# Designing a minibinder against a DUF3276 family protein

The target is a DUF3276 family protein from the Bacteroidota/Chlorobiota group.

Target sequence: MEALMPNTNSLYSTMVRAGRTTYFVDVKEAKNGNKYLSISENRINGDEKKRTTVRVFGESIPEFKKAVEDAAAAVAS

Starting binder sequence: MSEGERSLEELIRQFAEFLKGSKDIEIAAFDFEFALARILEYAEEYGLSKEVRRRFVEELLRVFKEYVRRRSQ

Structure prediction before any mutation:
């Protein structure tokens, strides 16, 4: 008996608070059905508001993940 | 309910939960601004009617107004 997922059409979306910066990490679906990673940075610095979005497409995600993991390890050391 | 509508409802619920931990109203307002843009972008990508889009915008606004109300106590 295969376990059925309660909601197979959910998009992943999360928010990470970092002081005056918020990171939105989303999985989105392109029109061709391919999923991609969307990372948006909301930052407030005085009167300036900046929003930057980076998209990482499916075939690049494994390499991007490794780069982020390696960077995070370097920060923690 | 369509896949798009379910996705938008979930985004709003996640934002509402996220706001519970938000201590800075200026930052929360900027996050609300982006959350609104995301709702409209997703609604367009899913092809939702203008009436459905209005309902989700109003729902997100109510969530943010409740946050503001609670912090003014």
């Amino acid at each position: 008996m295969e376990a059925l997922m309660p909601n197979t059409n959910s998009l992943y979306s999360t928010m990470v608070r970092a002081g005056r910066t918020t990171y939105f990490v989303d999985v989105k679906e392109a029109k061709n059905g391919n999923k991609y990673l969307s990372i948006s940075e909301n930052r407030i610095n005085g009167d300036e508001k900046k929003r930057t979005t980076v998209r990482v497409f499916g075939e690049s995600i494994p390499e991007f993940k490794k780069a982020v993991e390696d960077a995070a390890a370097a920060v923690a050391s | 309910m369509s896949e798009g509508e379910r996705s938008l409802e979930e985004l709003i619920r996640q934002f509402a939960e996220f706001l519970k931990g938000s201590k800075d109203i200026e930052i929360a307002a900027f996050d609300f601004e982006f959350a609104l843009a995301r709702i409209l972008e997703y609604a367009e990508e899913y092809g939702l009617s203008k009436e459905v889009r209005r309902r989700f915008v109003e729902e997100l606004l109510r969530v943010f107004k409740e946050y503001v109300r609670r912090r003014s106590q």

Every structure and outcome here comes from computational prediction rather than from an experiment.

## 1. E3D+I27F+F30V+F34L

Q: Our reference, the best design so far, is the starting binder, whose position on the target is uncertain. Its E3 lies in helix 1, and I27, F30 and F34 in helix 2. Is E3D+I27F+F30V+F34L likely to harm binding?

A: Yes, it is predicted to be harmful. Shortening an acid and redistributing the aromatic rings yields no reliable placement, so contacts cannot explain the loss. We keep the reference.

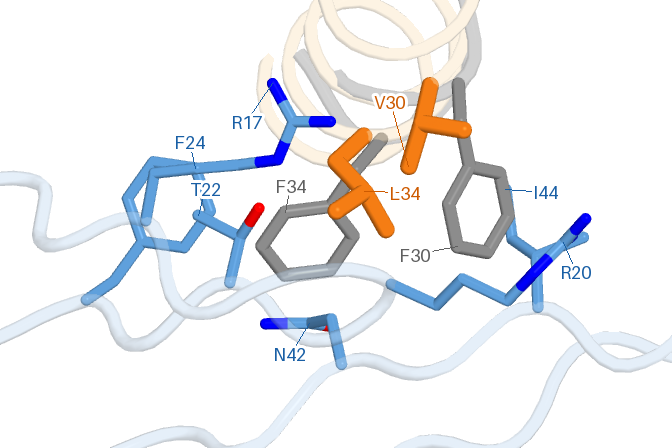
F34L and F30V near target R17, R20, T22, F24, N42 and I44, with the old binder laid onto the new pose, old side chains gray, new ones orange and target residues blue. These views use one predicted model apiece and draw its polar contacts as dashes; a bond that most other predictions lack is treated as absent in the text.

## 2. F15L+S22Q+I27V+D31S

Q: Binder F15 is in helix 1, S22 in the loop, and I27 and D31 in helix 2, all without known partners. What does F15L+S22Q+I27V+D31S do to binding?

A: It impairs predicted binding and is dropped. The variant loses a ring and a negative charge, but its placement is unresolved and no single substitution can be blamed.

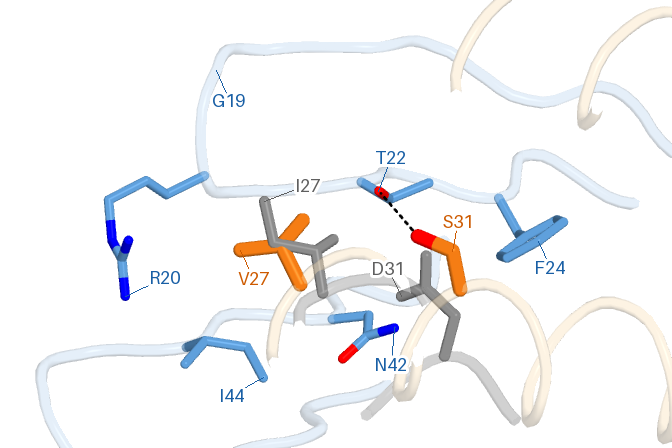
D31S and I27V with target G19, R20, T22, F24, N42 and I44.

## 3. R38Q

Q: Binder R38, in helix 2, has no contacts we can trust. Does binding survive R38Q, which exchanges its positive charge for a neutral amide?

A: Yes, predicted binding is about the same. The binder still has no clear position, and the reference stays.

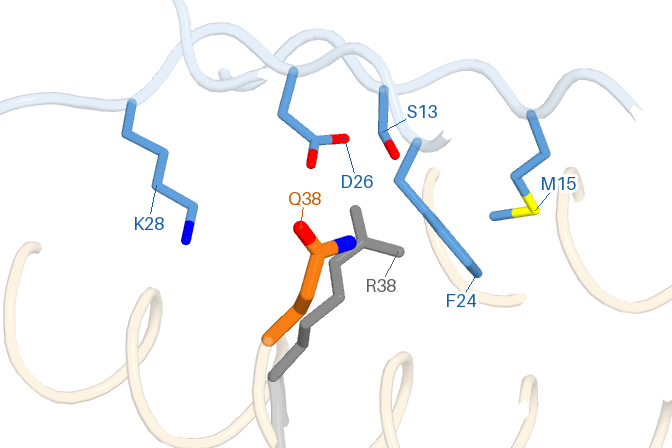
R38Q with target S13, M15, F24, D26 and K28.

## 4. F30L

Q: F30L replaces a helix 2 ring, whose partners are unknown, with a smaller, branched hydrophobe. How does this variant fare against the reference?

A: It fares worse in the prediction and is set aside. The ring's size or flatness may matter, though there is no dependable pose to show why.

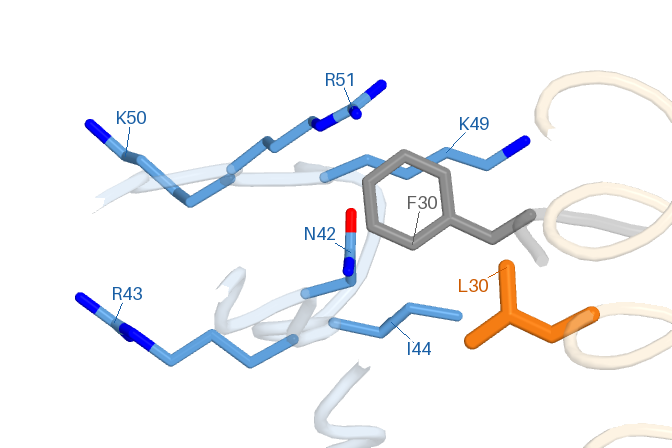
F30L with target N42, R43, I44, K49, K50 and R51.

## 5. R38M

Q: Return to binder R38, with its contacts undetermined. Is R38M, which puts a flexible nonpolar chain there, likely to be harmful?

A: No, it is predicted to be neutral, and the reference stands. Neither a polar nor a nonpolar replacement makes much difference in this poorly located binder.

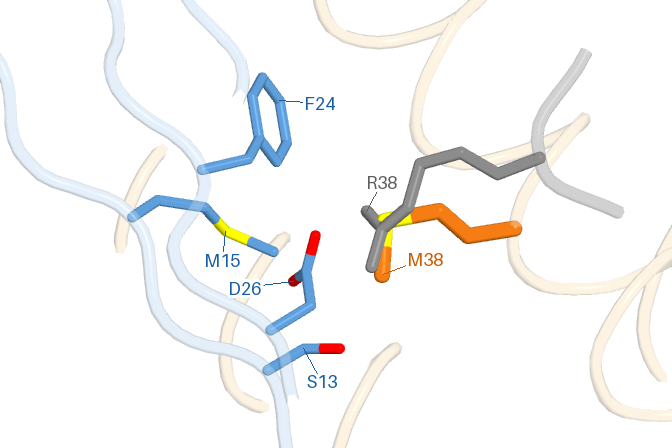
R38M with target S13, M15, F24 and D26.

## 6. F18Y+G21Y+I27A+F30L

Q: F18Y+G21Y+I27A+F30L puts tyrosines into helix 1 and trims hydrophobes in helix 2, all at sites without established contacts. Can you explain what it does to binding?

A: It impairs modelled binding and is discarded. The pose remains uncertain. F30L is unfavorable alone and may contribute, but the other substitutions could too.

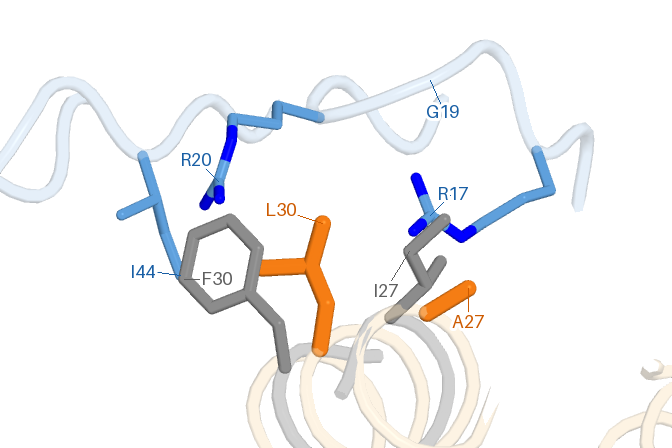
F30L and I27A with target R17, G19, R20 and I44, the old binder laid onto the new pose.

## 7. E3D+F18V+E33D+F34Y

Q: We cannot assign partners to binder E3 and F18 in helix 1, or E33 and F34 in helix 2. Does binding survive E3D+F18V+E33D+F34Y intact?

A: Yes, computed binding is roughly unchanged, so we keep the reference. Shorter acids, a lost ring and an added hydroxyl leave the placement unsettled. A neutral total need not mean that each part is neutral.

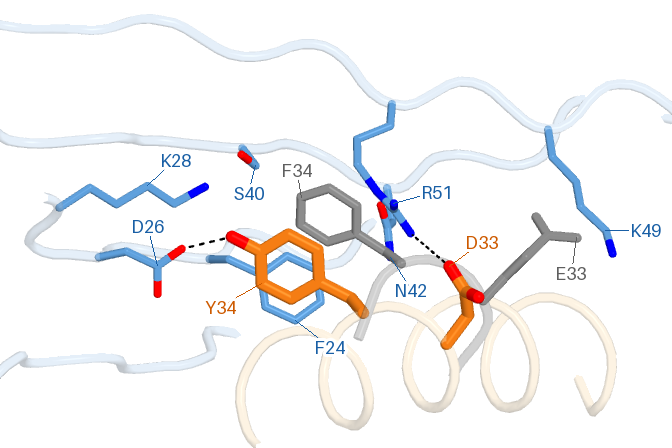
F34Y and E33D with target F24, D26, K28, S40, N42, K49 and R51.

## 8. Q14H

Q: Binder Q14, in helix 1, has no reliable contacts, and Q14H trades its amide for an imidazole ring. How does the variant fare?

A: It is predicted to fare worse and is not kept. Histidine changes both reach and hydrogen-bond geometry, but with neither design convincingly docked, the cause stays open.

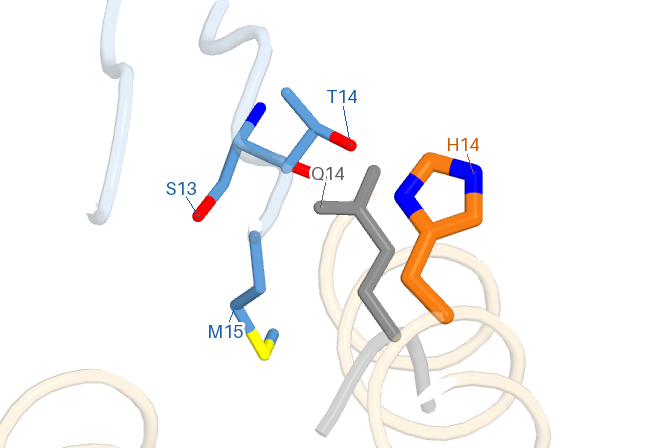
Q14H with target S13, T14 and M15.

## 9. F34Y

Q: F34Y adds a hydroxyl to binder F34, a helix 2 ring with no assignable partners. Is this substitution likely to harm binding?

A: No, predicted binding improves greatly, and this variant becomes the reference. The binder now takes a well-defined position. Its Y34 rests against target F24, D26, S40 and R51 and hydrogen-bonds to D26.

Tyrosine probably suits this partly polar patch of strands because the ring packs while the hydroxyl fixes its orientation. Variant 7 contains F34Y without the benefit, which suggests that at least one of its other substitutions cancels the gain.

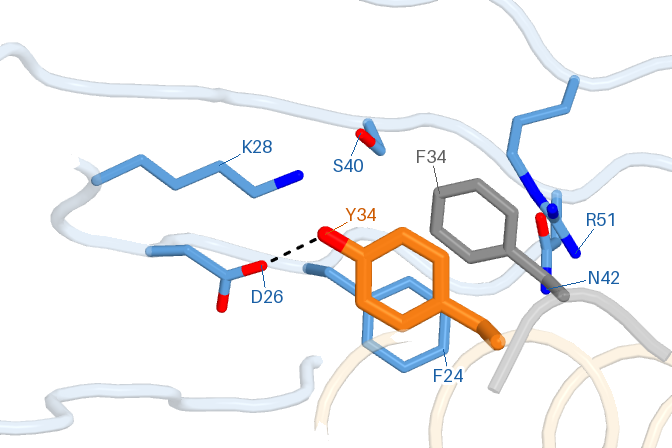
F34Y with target F24, D26, K28, S40, N42 and R51.

## 10. I27L+A35L+R38Q+Y42M

Q: Along helix 2, binder I27 touches target R20, N42 and I44, while binder A35 has no steady partner. Binder R38 lies against target D26 and K28, forming a salt bridge with the former, and binder Y42 meets target L11. What does I27L+A35L+R38Q+Y42M do to binding?

A: It enhances predicted binding, and all four substitutions enter the reference. Binder L27 keeps the old partners and adds target T21, while binder L35 reaches target M15 and F24. Binder Q38 hydrogen-bonds to target K28, and binder M42 stays against target L11. Elsewhere, binder Q14 gains contact with target M15.

Leucine 35 plausibly fills a hydrophobic gap. Glutamine 38 gives up the salt bridge but removes a positive charge beside target K28. R38Q alone is neutral in the starting binder, however, and we cannot apportion the credit here.

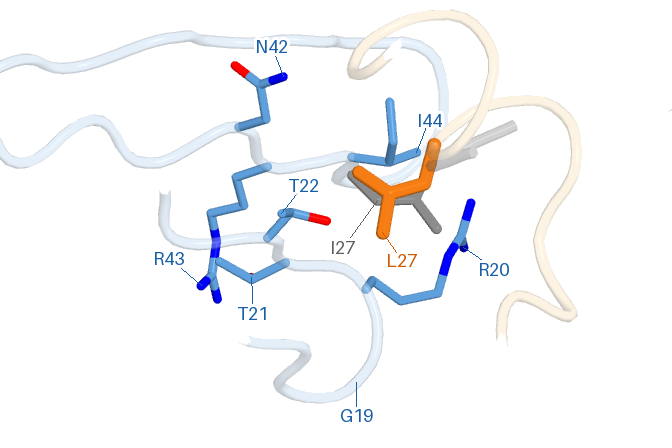
I27L with target G19, R20, T21, T22, N42, R43 and I44.

## 11. D31P

Q: Binder D31, in helix 2, hydrogen-bonds to target T22 and N42 and sits against target T22 and F24. Does binding survive D31P intact?

A: No, predicted binding weakens sharply, and the reference stays. The variant loses its defined pose. Proline cannot make aspartate's side-chain hydrogen bonds and lacks the backbone NH a helix needs, so both the contacts and the helix probably suffer.

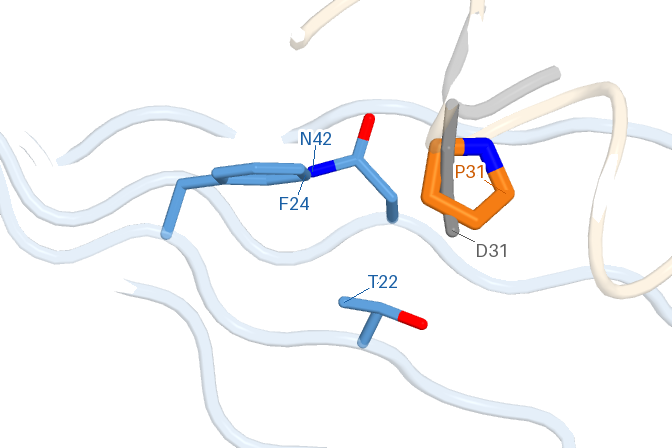
D31P with target T22, F24 and N42.

## 12. F18L+D24A+L27F+E41N

Q: Binder F18, in helix 1, touches target M15, V16, R17 and T22, with a backbone hydrogen bond to R17. Binder L27 meets target R20, T21, N42 and I44. Binder D24 in the loop and E41 in helix 2 form salt bridges with target R20 and K28, respectively. How does F18L+D24A+L27F+E41N fare against the reference?

A: It fares far worse in the prediction and is rejected. The binder can no longer be placed reliably. Removing both salt bridges is a plausible cause, though the lost ring at 18 or added bulk at 27 could also matter.

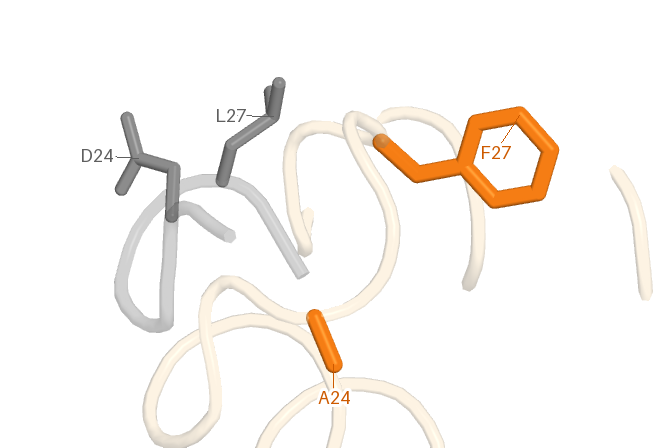
L27F and D24A, the old binder laid onto the new pose, with no target residue close enough to draw.

## 13. E45A

Q: Binder E45, in helix 2, sits near target E29, another acid. Is E45A likely to be harmful to binding?

A: No, it is predicted to be beneficial and joins the reference. Binder A45 nestles against target N9. The likely reason is relief of charge repulsion, perhaps helped by alanine's preference for helices.

Distant contacts shift too. Binder L11 gains target M15, while binder Q14 trades packing against M15 for packing and a hydrogen bond with target T14. Binder F18 loses target T22, and binder F30 loses a backbone hydrogen bond to target R51.

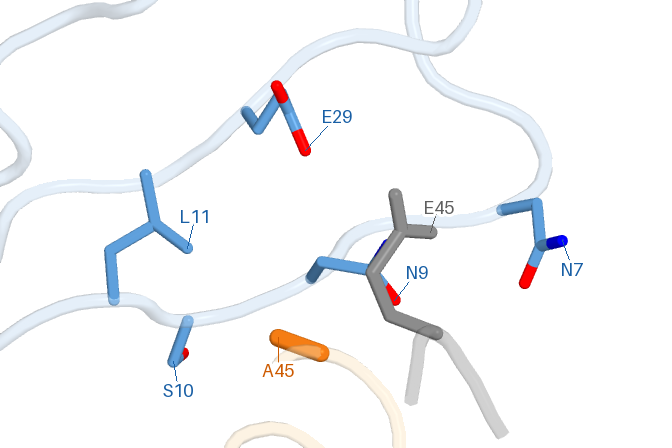
E45A with target N7, N9, S10, L11 and E29.

## 14. I39V

Q: Binder I39, in helix 2, makes no lasting contact with the target. What does shortening it by one carbon, with I39V, do to binding?

A: It leaves modelled binding essentially unchanged, and we keep the reference. Valine finds no steady partner either, which probably explains the indifference.

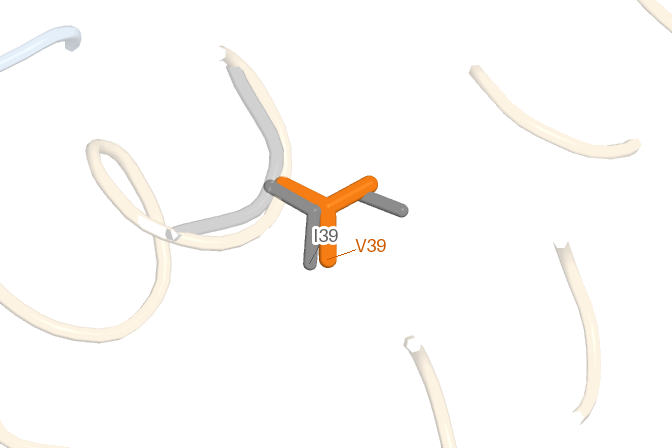
I39V, with no target residue near enough to draw.

## 15. D24W

Q: Binder D24 forms a salt bridge from the loop to target R20. Does binding survive D24W intact?

A: No, predicted binding falls steeply, and the reference is retained. The binder's position becomes uncertain. Tryptophan removes the charge pair and adds a bulky ring to the loop, and either could be responsible. Variant 12 also loses this aspartate, consistent with a role for the acid.

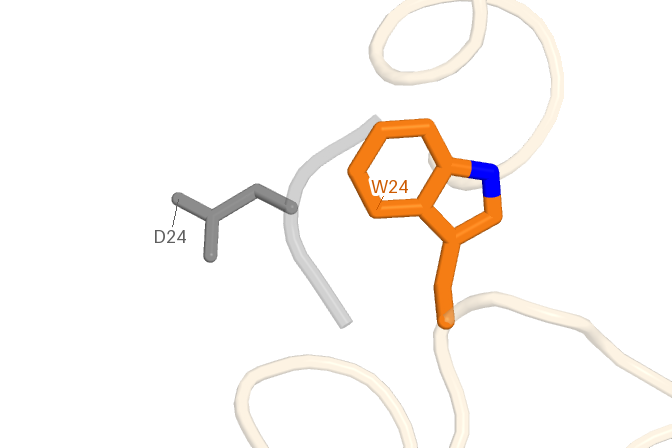
D24W, the old binder laid onto the new pose, with no target residue close enough to show.

## 16. E10R

Q: Binder E10, in helix 1, has no persistent target contact, and E10R reverses its charge. How does this variant compare with the reference?

A: It is predicted to fare about equally and is not carried forward. Binder R10 hydrogen-bonds to the backbone of target S13. A peripheral bond may gain too little to repay displacing water and restraining a long side chain.

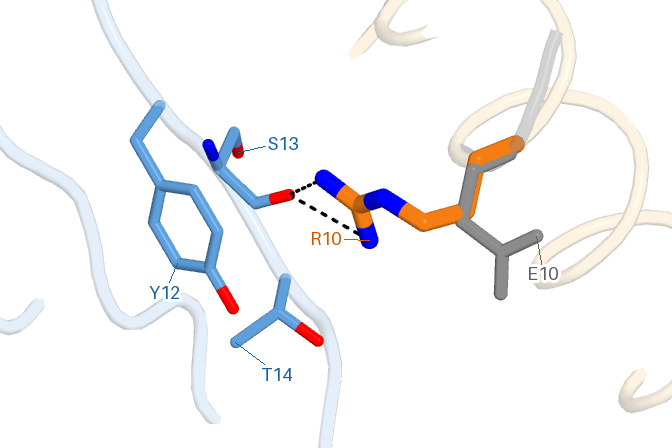
E10R with target Y12, S13 and T14.

## The final design and what the target wants

The best design is variant 13, which carries I27L+F34Y+A35L+R38Q+Y42M+E45A. Its interface is modelled with confidence, and it is predicted to bind far better than the start.

Final binder sequence: MSEGERSLEELIRQFAEFLKGSKDIELAAFDFEYLLAQILEMAEAYGLSKEVRRRFVEELLRVFKEYVRRRSQ

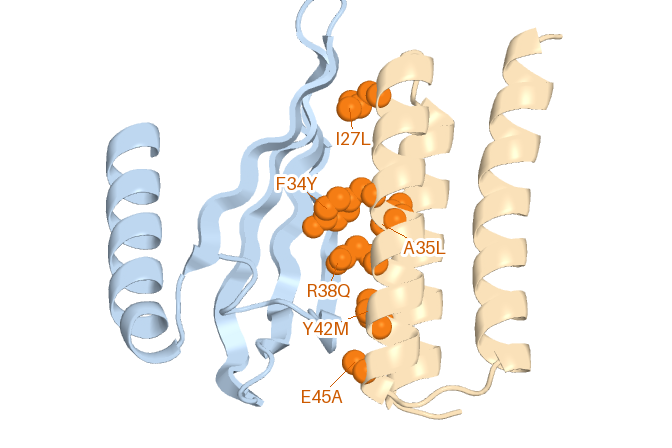
The whole final complex, with the target pale blue, the binder pale orange and side chains that differ from the start as orange spheres.

The predictions favor a helix 2 that lays both hydrophobic and hydrogen-bonding groups against the target's strands. The clearest preference is tyrosine at binder position 34, which packs against target F24 and R51 and hydrogen-bonds to target D26 and S40. Nearby, binder F30 covers target N42, I44 and K49 through R51, and binder D31 bonds to target T22 and N42.

Leucines at binder positions 27 and 35 extend the packing to target T21 and M15, respectively. Binder Q38 bonds to target S10, S13, D26 and K28, and binder M42 now touches target S10. These four substitutions are supported only as a group. From helix 1, binder L11, F15 and F18 gather around target M15, while binder Q14 bonds to target T14 and the M15 backbone.

Around this core, the predictions favor acids facing the target's basic residues: binder D24 and E26 with target R20, binder E33 with target K49 and R51, and binder E41 with target K28. Near target E29, they prefer a small neutral residue at binder position 45, next to binder Y46, which rests on target L11.

They argue against an acid at binder position 45, proline at 31 and tryptophan in place of the loop acid at 24. On evidence from the uncertainly placed starting binder, they also disfavor shrinking F30 or replacing Q14 with histidine.